# A nanobody against the Paenibacillus LpdD-like chaperone-like domain-containing protein

Target sequence: MSETYNEAVLPGADIRVEAIRQGRDWLFLVSGGDAHIGAVSTSWIEAGQWKVATHTVPGHREDELSAAMALHAAEALGTTVTVAAGIHYDKLRKEDIAEVVEQAWRRFTIELDRVSR

Starting nanobody, numbered sequentially along the chain: QWQLVESGGGLVQAGGSLRLSCTASGFIALFPVMGWYRQTAGNEREWVAFITLLGSTNYADSVKGRFTISRDNAKNTVYLQMNSLKPEDTAVYYCAAAANARRILRGSGVYWGQGTPVTVSS

A model of the two together, with the target as the first chain:
């Protein structure tokens, strides 16, 4: 039964995004696969410019994704946003990486639109 | 902590070709939509084309059939092949990145490169 994985399960199909309100600000949790936190990014506005800072768990590569999402959501919502990302899939092929990133952004955008209303 | 760096602009005669490049670095490289805008003197920026991470492409009517957008995800680079150039194509061309197609089409919430000038002489 170790070979029952074989249907066209798109890489990243299990990605989940949860938005948590902190007063006027937001935290987004982005998780997928064997998820554990790889990076946390916070974006805020300072003198008319959106800034971002990221803390990365050593050995993890979610830092660019969490930073991009935090910056985007902060600008869209007009407030401070933190994104914590934990997305891990074993044996991901190079072409599958683009699919995972696309799915993460699709799910993130859906949740961002929901909370923007 | 991010860059969009354009190259490939210059002077070309009408009917000629140019290939623009835009390389993304930092967090902007993971944005799902990249594309090109252009701006002529005295006018607002005009959308030209965009491409998604998965390779889906879209073009403004004024460039369909003459321009081709492509990307190399391994290099985080997007290209604009411009053929059959006309003097009306003279503009500063800007690389753009956005979280979705709606933003890139509206020009709102878009991250911009510094621009590369293209001059098409008659």
């Amino acid at each position: 039964m170790s070979e029952t994985y074989n249907e066209a399960v798109l890489p990243g199909a299990d990605i989940r995004v949860e938005a948590i309100r902190q007063g006027r600000d937001w935290l987004f949790l982005v998780s997928g696969g064997d998820a554990h936190i790889g990076a946390v990014s916070t974006s805020w506005i300072e003198a008319g410019q959106w800034k971002v800072a990221t803390h990365t768990v050593p050995g993890h590569r979610e830092d660019e994704l969490s930073a991009a999402m935090a910056l985007h959501a902060a600008e869209a919502l007009g407030t401070t946003v933190t994104v914590a990302a934990g997305i891990h899939y074993d044996k991901l092929r190079k072409e599958d990486i683009a699919e995972v990133v696309e799915q993460a952004w699709r799910r993130f955008t859906i949740e961002l639109d929901r909370v923007s209303r | 902590q991010w860059q969009l760096v354009e190259s490939g602009g210059g002077l070309v005669q009408a009917g000629g070709s140019l290939r623009l490049s835009c390389t993304a670095s930092g967090f902007i490289a993971l944005f799902p939509v990249m594309g090109w805008y252009r701006q002529t003197a005295g006018n607002e920026r005009e959308w030209v084309a965009f491409i998604t991470l998965l390779g889906s492409t879209n073009y403004a009517d004024s460039v369909k059939g003459r321009f081709t957008i492509s990307r190399d995800n391994a290099k985080n680079t997007v290209y604009l092949q411009m053929n059959s150039l006309k003097p009306e194509d003279t503009a500063v061309y800007y690389c753009a990145a956005a979280a979705n197609a709606r933003r890139i089409l509206r020009g709102s919430g878009v991250y911009w490169g510094q621009g590369t000038p293209v001059t098409v002489s008659s």

All structures and binding outcomes here are computed predictions, with no experimental measurements behind them.

## CDR2 and CDR1 against the target helices

Round 1 changes L to Y at position 54, where the binder's CDR2 leucine rests against target A98, E99 and E102. The mutation is predicted to hurt binding. No reliable bound arrangement emerges, though a rigid ring may fit this helix less easily than leucine. Only improvements are kept, so the starting design remains the current lead.

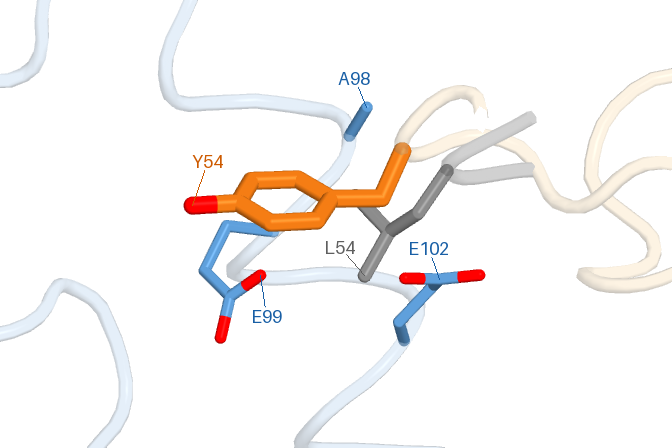
L to Y at position 54 beside target A98, E99 and E102, with the old side chain gray, the new one orange and target residues blue. Here and below, any dashes link polar atoms that lie close in one sampled model; the description keeps to bonds found in a majority of the models.

Round 2 combines F to V at position 31, L to H at position 53 and G to S at position 109. Binder F31 touches target A68 and W105, L53 meets target V101, and G109 grazes target E75. Versus the current lead, this variant is predicted to be the weaker binder. Its placement is uncertain. Lost hydrophobic contact is plausible, but no single mutation can be blamed.

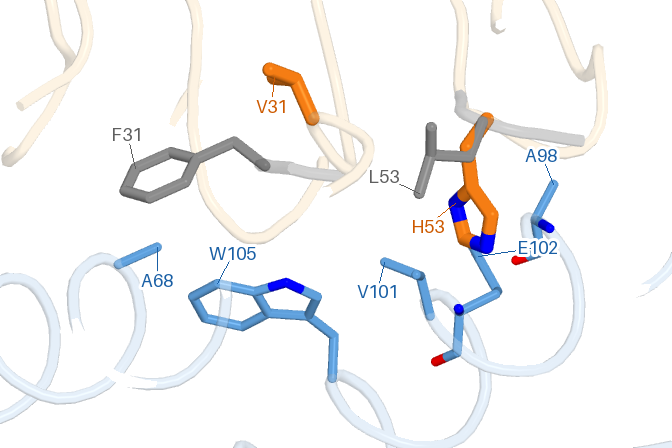
L to H at position 53 and F to V at position 31, overlaid on the earlier pose, with target A68, A98, V101, E102 and W105.

Round 3 changes L to D at position 30 in CDR1. The leucine lies against target E64 and L65, and its backbone hydrogen-bonds to target W105. With aspartate introduced, we can expect looser binding. The complex is poorly defined; a carboxylate would probably repel E64 and offer L65 little nonpolar surface.

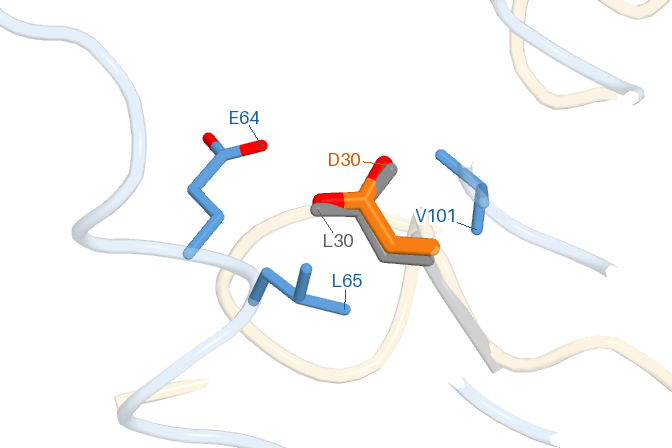
L to D at position 30, overlaid on the earlier pose, with target E64, L65 and V101.

Round 4 changes P to E at position 32, where the proline sits against target W105. Compared with the current lead, this binder shows a loss of predicted affinity. It finds no clear seat, perhaps because glutamate removes both a nonpolar ring and proline's restraint on the loop.

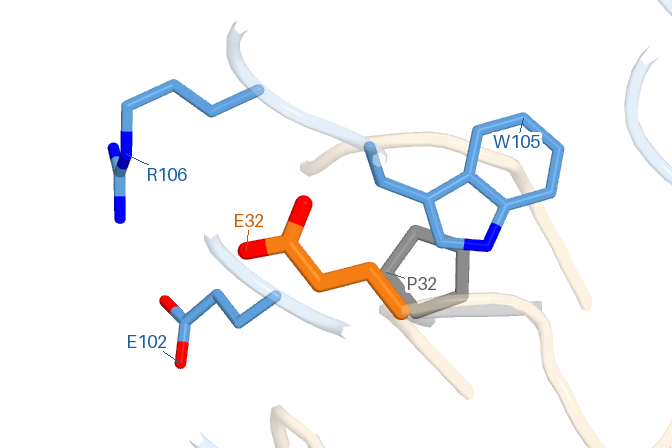
P to E at position 32, with target E102, W105 and R106.

## Along CDR1, from target E64 to W105

Round 5 changes G to H at position 26, which only brushes target E64. With histidine in place, modelled binding is stronger, and this variant becomes the current lead. Binder H26 makes the same marginal contact, so the contacts do not explain the gain.

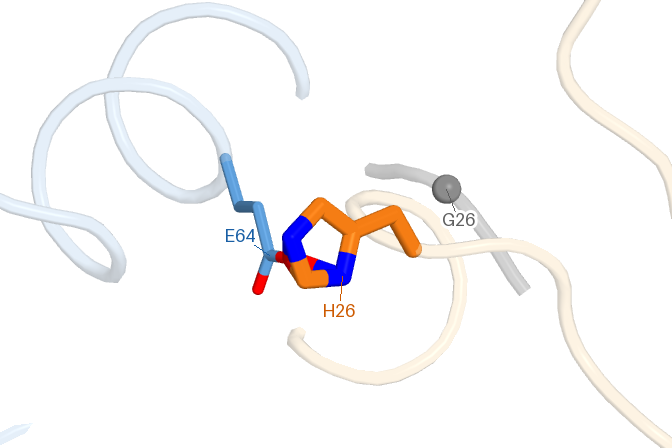
G to H at position 26, with target E64.

Round 6 changes P to F at position 32, again replacing the proline beside target W105. The mutation is predicted to hurt binding badly. No dependable complex results. Since a hydrophobic replacement loses as well as a charged one, proline's compact shape or backbone constraint may be what matters.

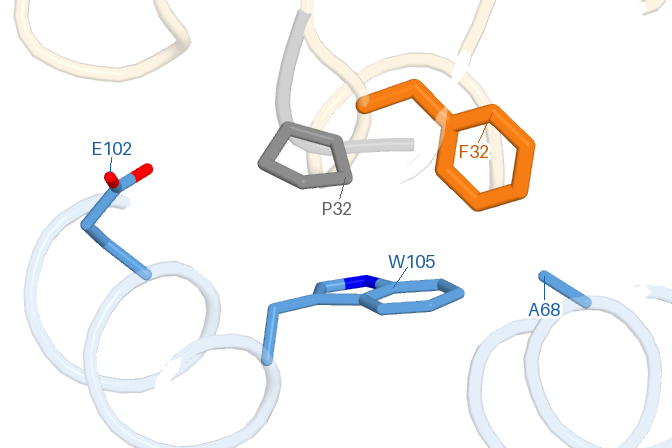
P to F at position 32, overlaid on the earlier pose, with target A68, E102 and W105.

Round 7 changes F to I at position 31, whose ring contacts target A68 and W105. Versus the current lead, the variant is predicted to be a much weaker binder. Its contacts are unresolved, but branched isoleucine probably cannot replace a broad aromatic surface next to tryptophan.

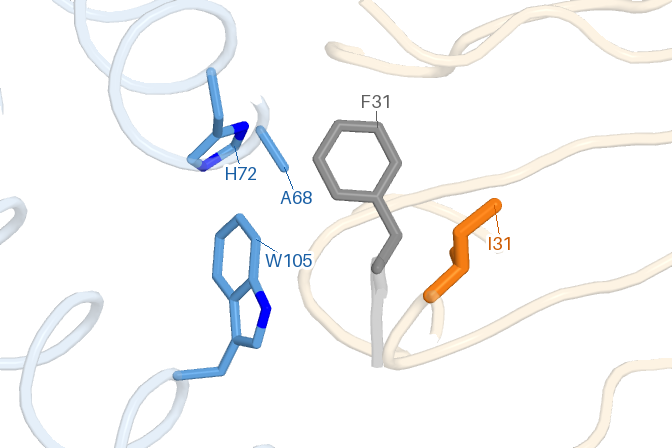
F to I at position 31, overlaid on the earlier pose, with target A68, H72 and W105.

Round 8 combines F to S at position 27, P to R at position 32 and L to Y at position 53. Binder F27 covers target E64, A67, A68 and L71, while P32 meets target W105 and L53 meets target V101. With these introduced, we can expect far looser binding. The binder cannot be placed reliably, possibly because several nonpolar contacts are disturbed together.

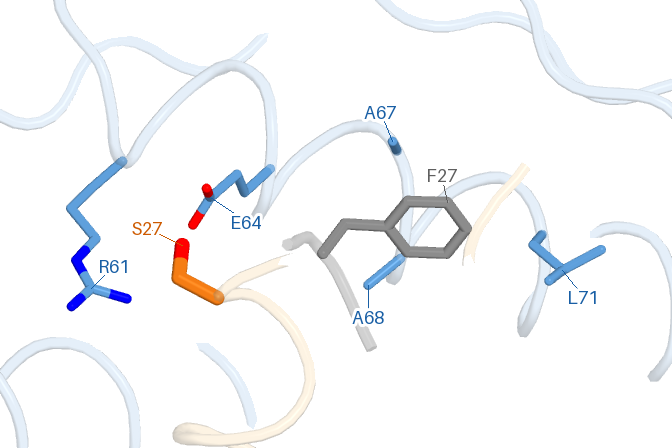
F to S at position 27, overlaid on the earlier pose, with target R61, E64, A67, A68 and L71.

Round 9 repeats P to E at position 32, against target W105, now in the binder carrying H26. Compared with the current lead, it shows a large loss of predicted affinity. The placement is again unsettled, consistent with a need for proline in either background.

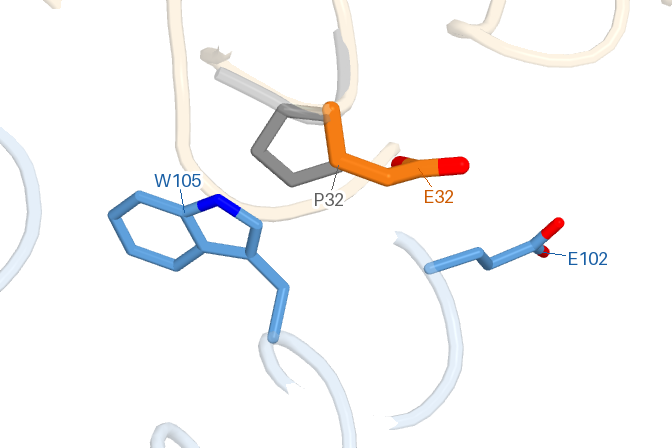
P to E at position 32, with target E102 and W105.

Round 10 combines F to G at position 27, A to M at position 99 and Y to F at position 111. Binder F27 lies over target E64, A67, A68 and L71; in CDR3, A99 touches target H72 and W105, and Y111 touches target L71. With these in place, computed binding is far weaker than for the current lead. No trustworthy structure emerges. Removing the ring at 27 or crowding position 99 could each contribute.

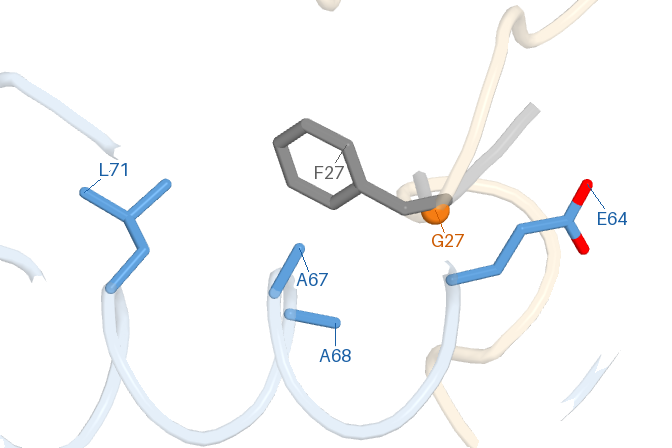
F to G at position 27, overlaid on the earlier pose, with target E64, A67, A68 and L71.

## Position 30 and target L65

Round 11 changes L to M at position 30. In the current lead, this leucine contacts target E64, L65 and V101, with a backbone hydrogen bond to target W105. The mutation is predicted to help binding, and it joins H26 in the current lead. Methionine preserves those contacts and also reaches target R61. Its longer, unbranched chain may follow the surface better while staying nonpolar.

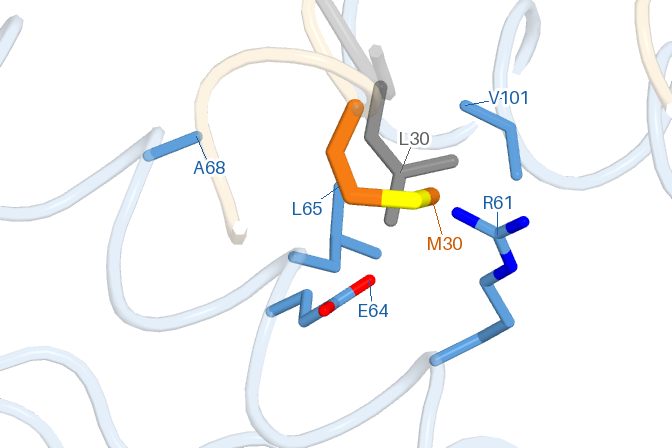
L to M at position 30, with target R61, E64, L65, A68 and V101.

Round 12 changes M to S at position 30, replacing the chain that spans target R61, E64, L65 and V101. Versus the current lead, the serine variant is predicted to be the weaker binder. It retains the L65 contact and the backbone bond to target W105, and adds a hydrogen bond to the E64 backbone. That bond apparently cannot repay the lost nonpolar coverage.

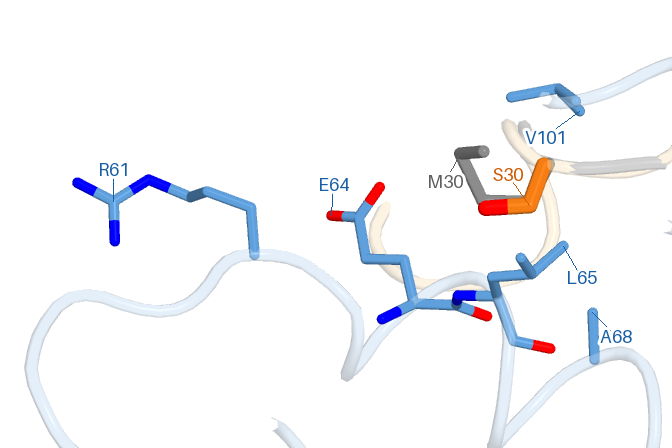
M to S at position 30, with target R61, E64, L65, A68 and V101.

## CDR3 and CDR1 around target A68 and H72

Round 13 combines H to G at position 26, N to D at position 100 and R to N at position 102. Binder H26 skims target E64, N100 skims target T109, and R102 has no lasting partner. With these introduced, we can expect tighter binding. All three pass into the current lead, which keeps M30 and regains its original G26.

Glycine still grazes E64, binder N102 stays free, and D100 sits near the like charge of target D113, none of which explains the gain. Elsewhere, hydrogen bonds appear from the binder's L54 backbone to target E102 and from binder R103 to target H72. The loops may have settled differently, but no one mutation can take the credit.

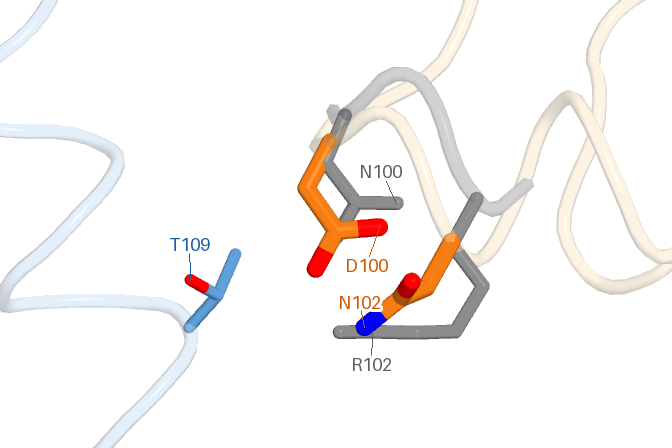
N to D at position 100 and R to N at position 102, with target T109.

Round 14 changes F to S at position 27, this time alone. The ring spreads over target V52, E64, A67, A68 and L71. Compared with the current lead, the variant shows a large loss of predicted affinity. Serine touches V52 and A67 and forms a backbone-to-backbone hydrogen bond with A68, but lets go of E64 and L71. Binder R103 also loses its bond to target H72. The ring therefore seems to be an anchor whose influence extends beyond its own loop.

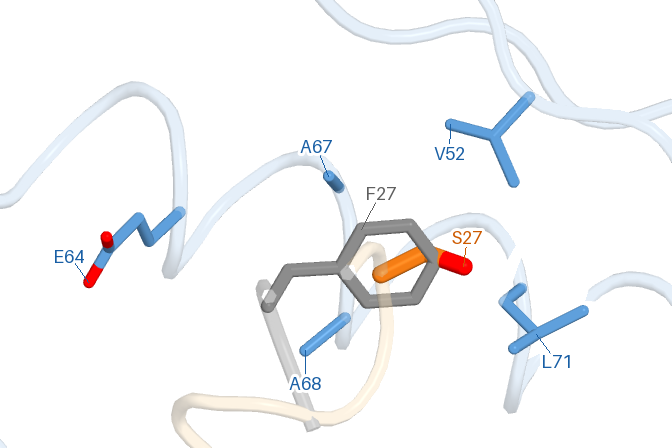
F to S at position 27, with target V52, E64, A67, A68 and L71.

Round 15 combines L to I at position 53, A to E at position 99 and R to Q at position 103. Binder L53 contacts target V101 and E102, and A99 contacts target H72 and W105. Binder R103 leans on and hydrogen-bonds to H72, and forms a salt bridge with target D113. With these mutations in place, modelled binding is far weaker. The bound geometry is unclear; burying a charge at 99 and removing one at 103 are both plausible costs.

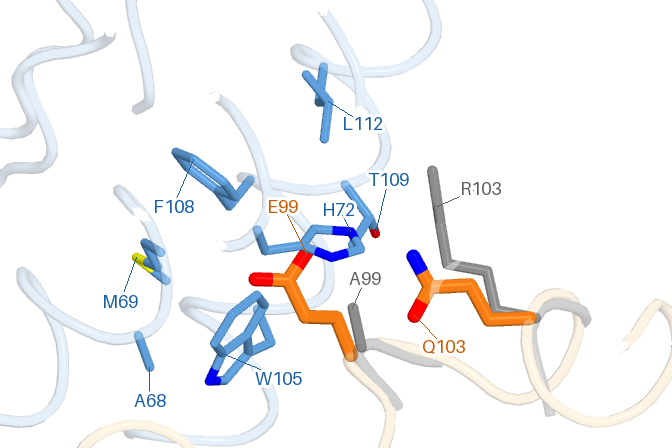
A to E at position 99 and R to Q at position 103, overlaid on the earlier pose, with target residues including H72, W105 and T109.

Round 16 combines M to E at position 30, F to Y at position 31 and Y to Q at position 111. Binder M30 meets target E64, L65 and V101; F31 meets target A68, H72 and W105; and Y111 touches target L71 and hydrogen-bonds to target E75. The set is predicted to hurt binding severely. No convincing complex forms. An acid near E64 echoes round 3, although the other mutations may share the blame.

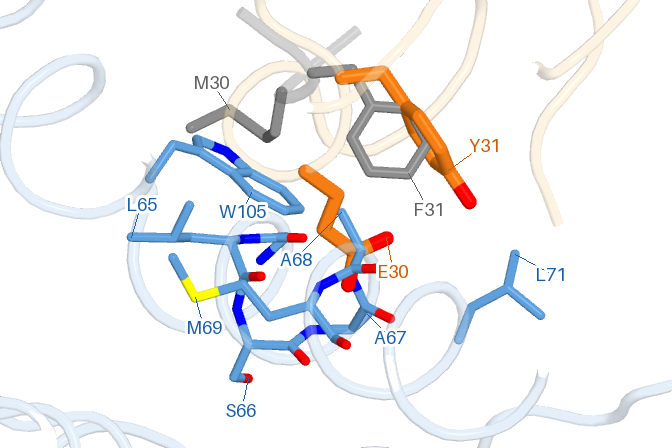
M to E at position 30 and F to Y at position 31, overlaid on the earlier pose, with target residues including E64, L65, A68 and W105.

Round 17 combines F to I at position 31, R to Y at position 103 and Y to N at position 111. Binder F31 engages target A68, H72 and W105, R103 engages target H72 and D113, and Y111 engages target L71 and E75. Versus the current lead, this is predicted to be a much weaker binder. Neither I31 nor N111 holds a persistent contact. Binder Y103 hydrogen-bonds to H72 and touches target T109, but lacks the salt bridge. These losses probably add up.

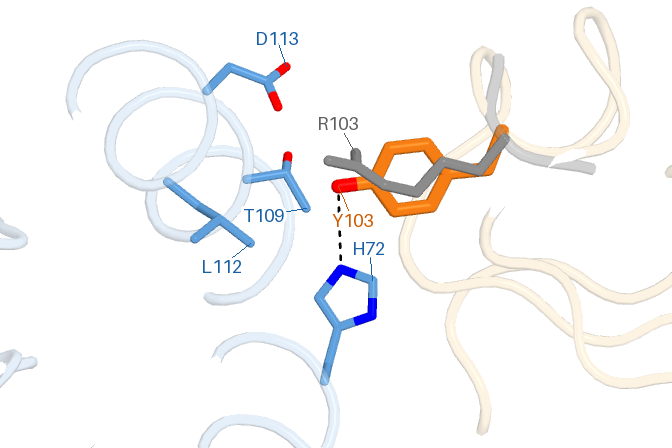
R to Y at position 103, with target H72, T109, L112 and D113.

Round 18 changes M to L at position 30, where methionine contacts target E64, L65 and V101. With leucine restored, we can expect looser binding. It keeps the backbone bond to target W105 and trades V101 for target R61, so reaching R61 is unlikely to explain round 11. Binder Y111 gains a hydrogen bond to target H72, but F27 leaves E64 and L53 leaves target E102. Methionine's flexibility may help the neighbouring residues seat themselves.

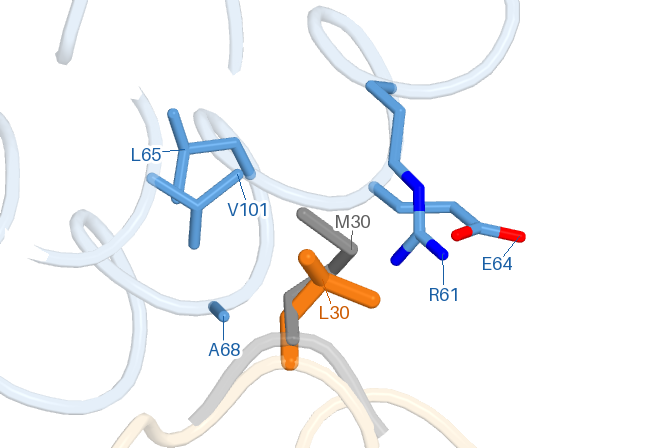
M to L at position 30, with target R61, E64, L65, A68 and V101.

Round 19 changes R to K at position 103, where arginine links target H72 and D113. With lysine in place, computed binding is far weaker than for the current lead. Lysine scarcely reaches either partner, and binder L53 and L54 lose their backbone bonds to target E102. Positive charge alone seems insufficient: arginine's longer reach and flat guanidinium group probably let it serve both partners at once.

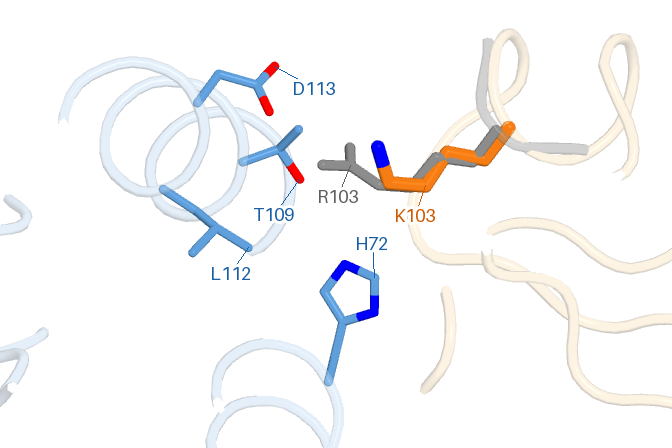
R to K at position 103, with target H72, T109, L112 and D113.

## The whole interface

The best design is the lead from round 13, predicted to bind far better than the start, with a confidently modelled interface. It carries L to M at position 30, N to D at position 100 and R to N at position 102.

Final sequence: QWQLVESGGGLVQAGGSLRLSCTASGFIAMFPVMGWYRQTAGNEREWVAFITLLGSTNYADSVKGRFTISRDNAKNTVYLQMNSLKPEDTAVYYCAAAADANRILRGSGVYWGQGTPVTVSS

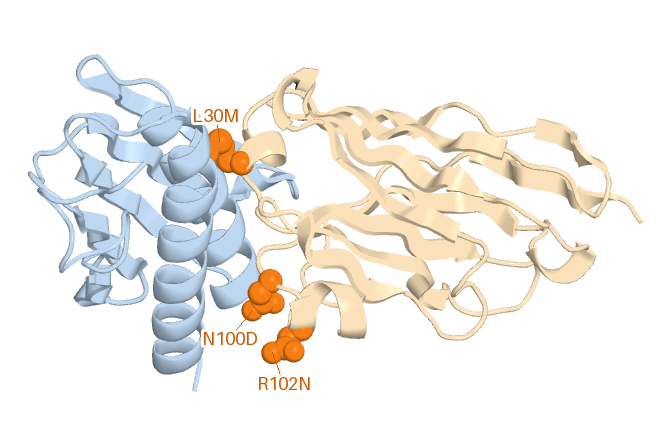
The final complex, with the target pale blue, the binder pale orange and side chains that differ from the start as orange spheres.

The predictions favor a nonpolar CDR1 laid across the target's helices: phenylalanine at 27 over target A67, A68 and L71, flexible methionine at 30 against target L65, and phenylalanine at 31 with proline at 32 against target W105. In CDR2, they favor leucine over tyrosine at 54, and in CDR3, arginine at 103 to join target H72 and D113.

Binder L53, small A99 and aromatic Y111 complete the interface, though they were only changed in combinations. Likewise, D100 and N102 are supported only together with the return to G26. The predictions argue against acids at 30 or 32, serine at 27 or 30, and seemingly conservative swaps such as isoleucine at 31 or lysine at 103, which keep a residue's general character but lose its shape.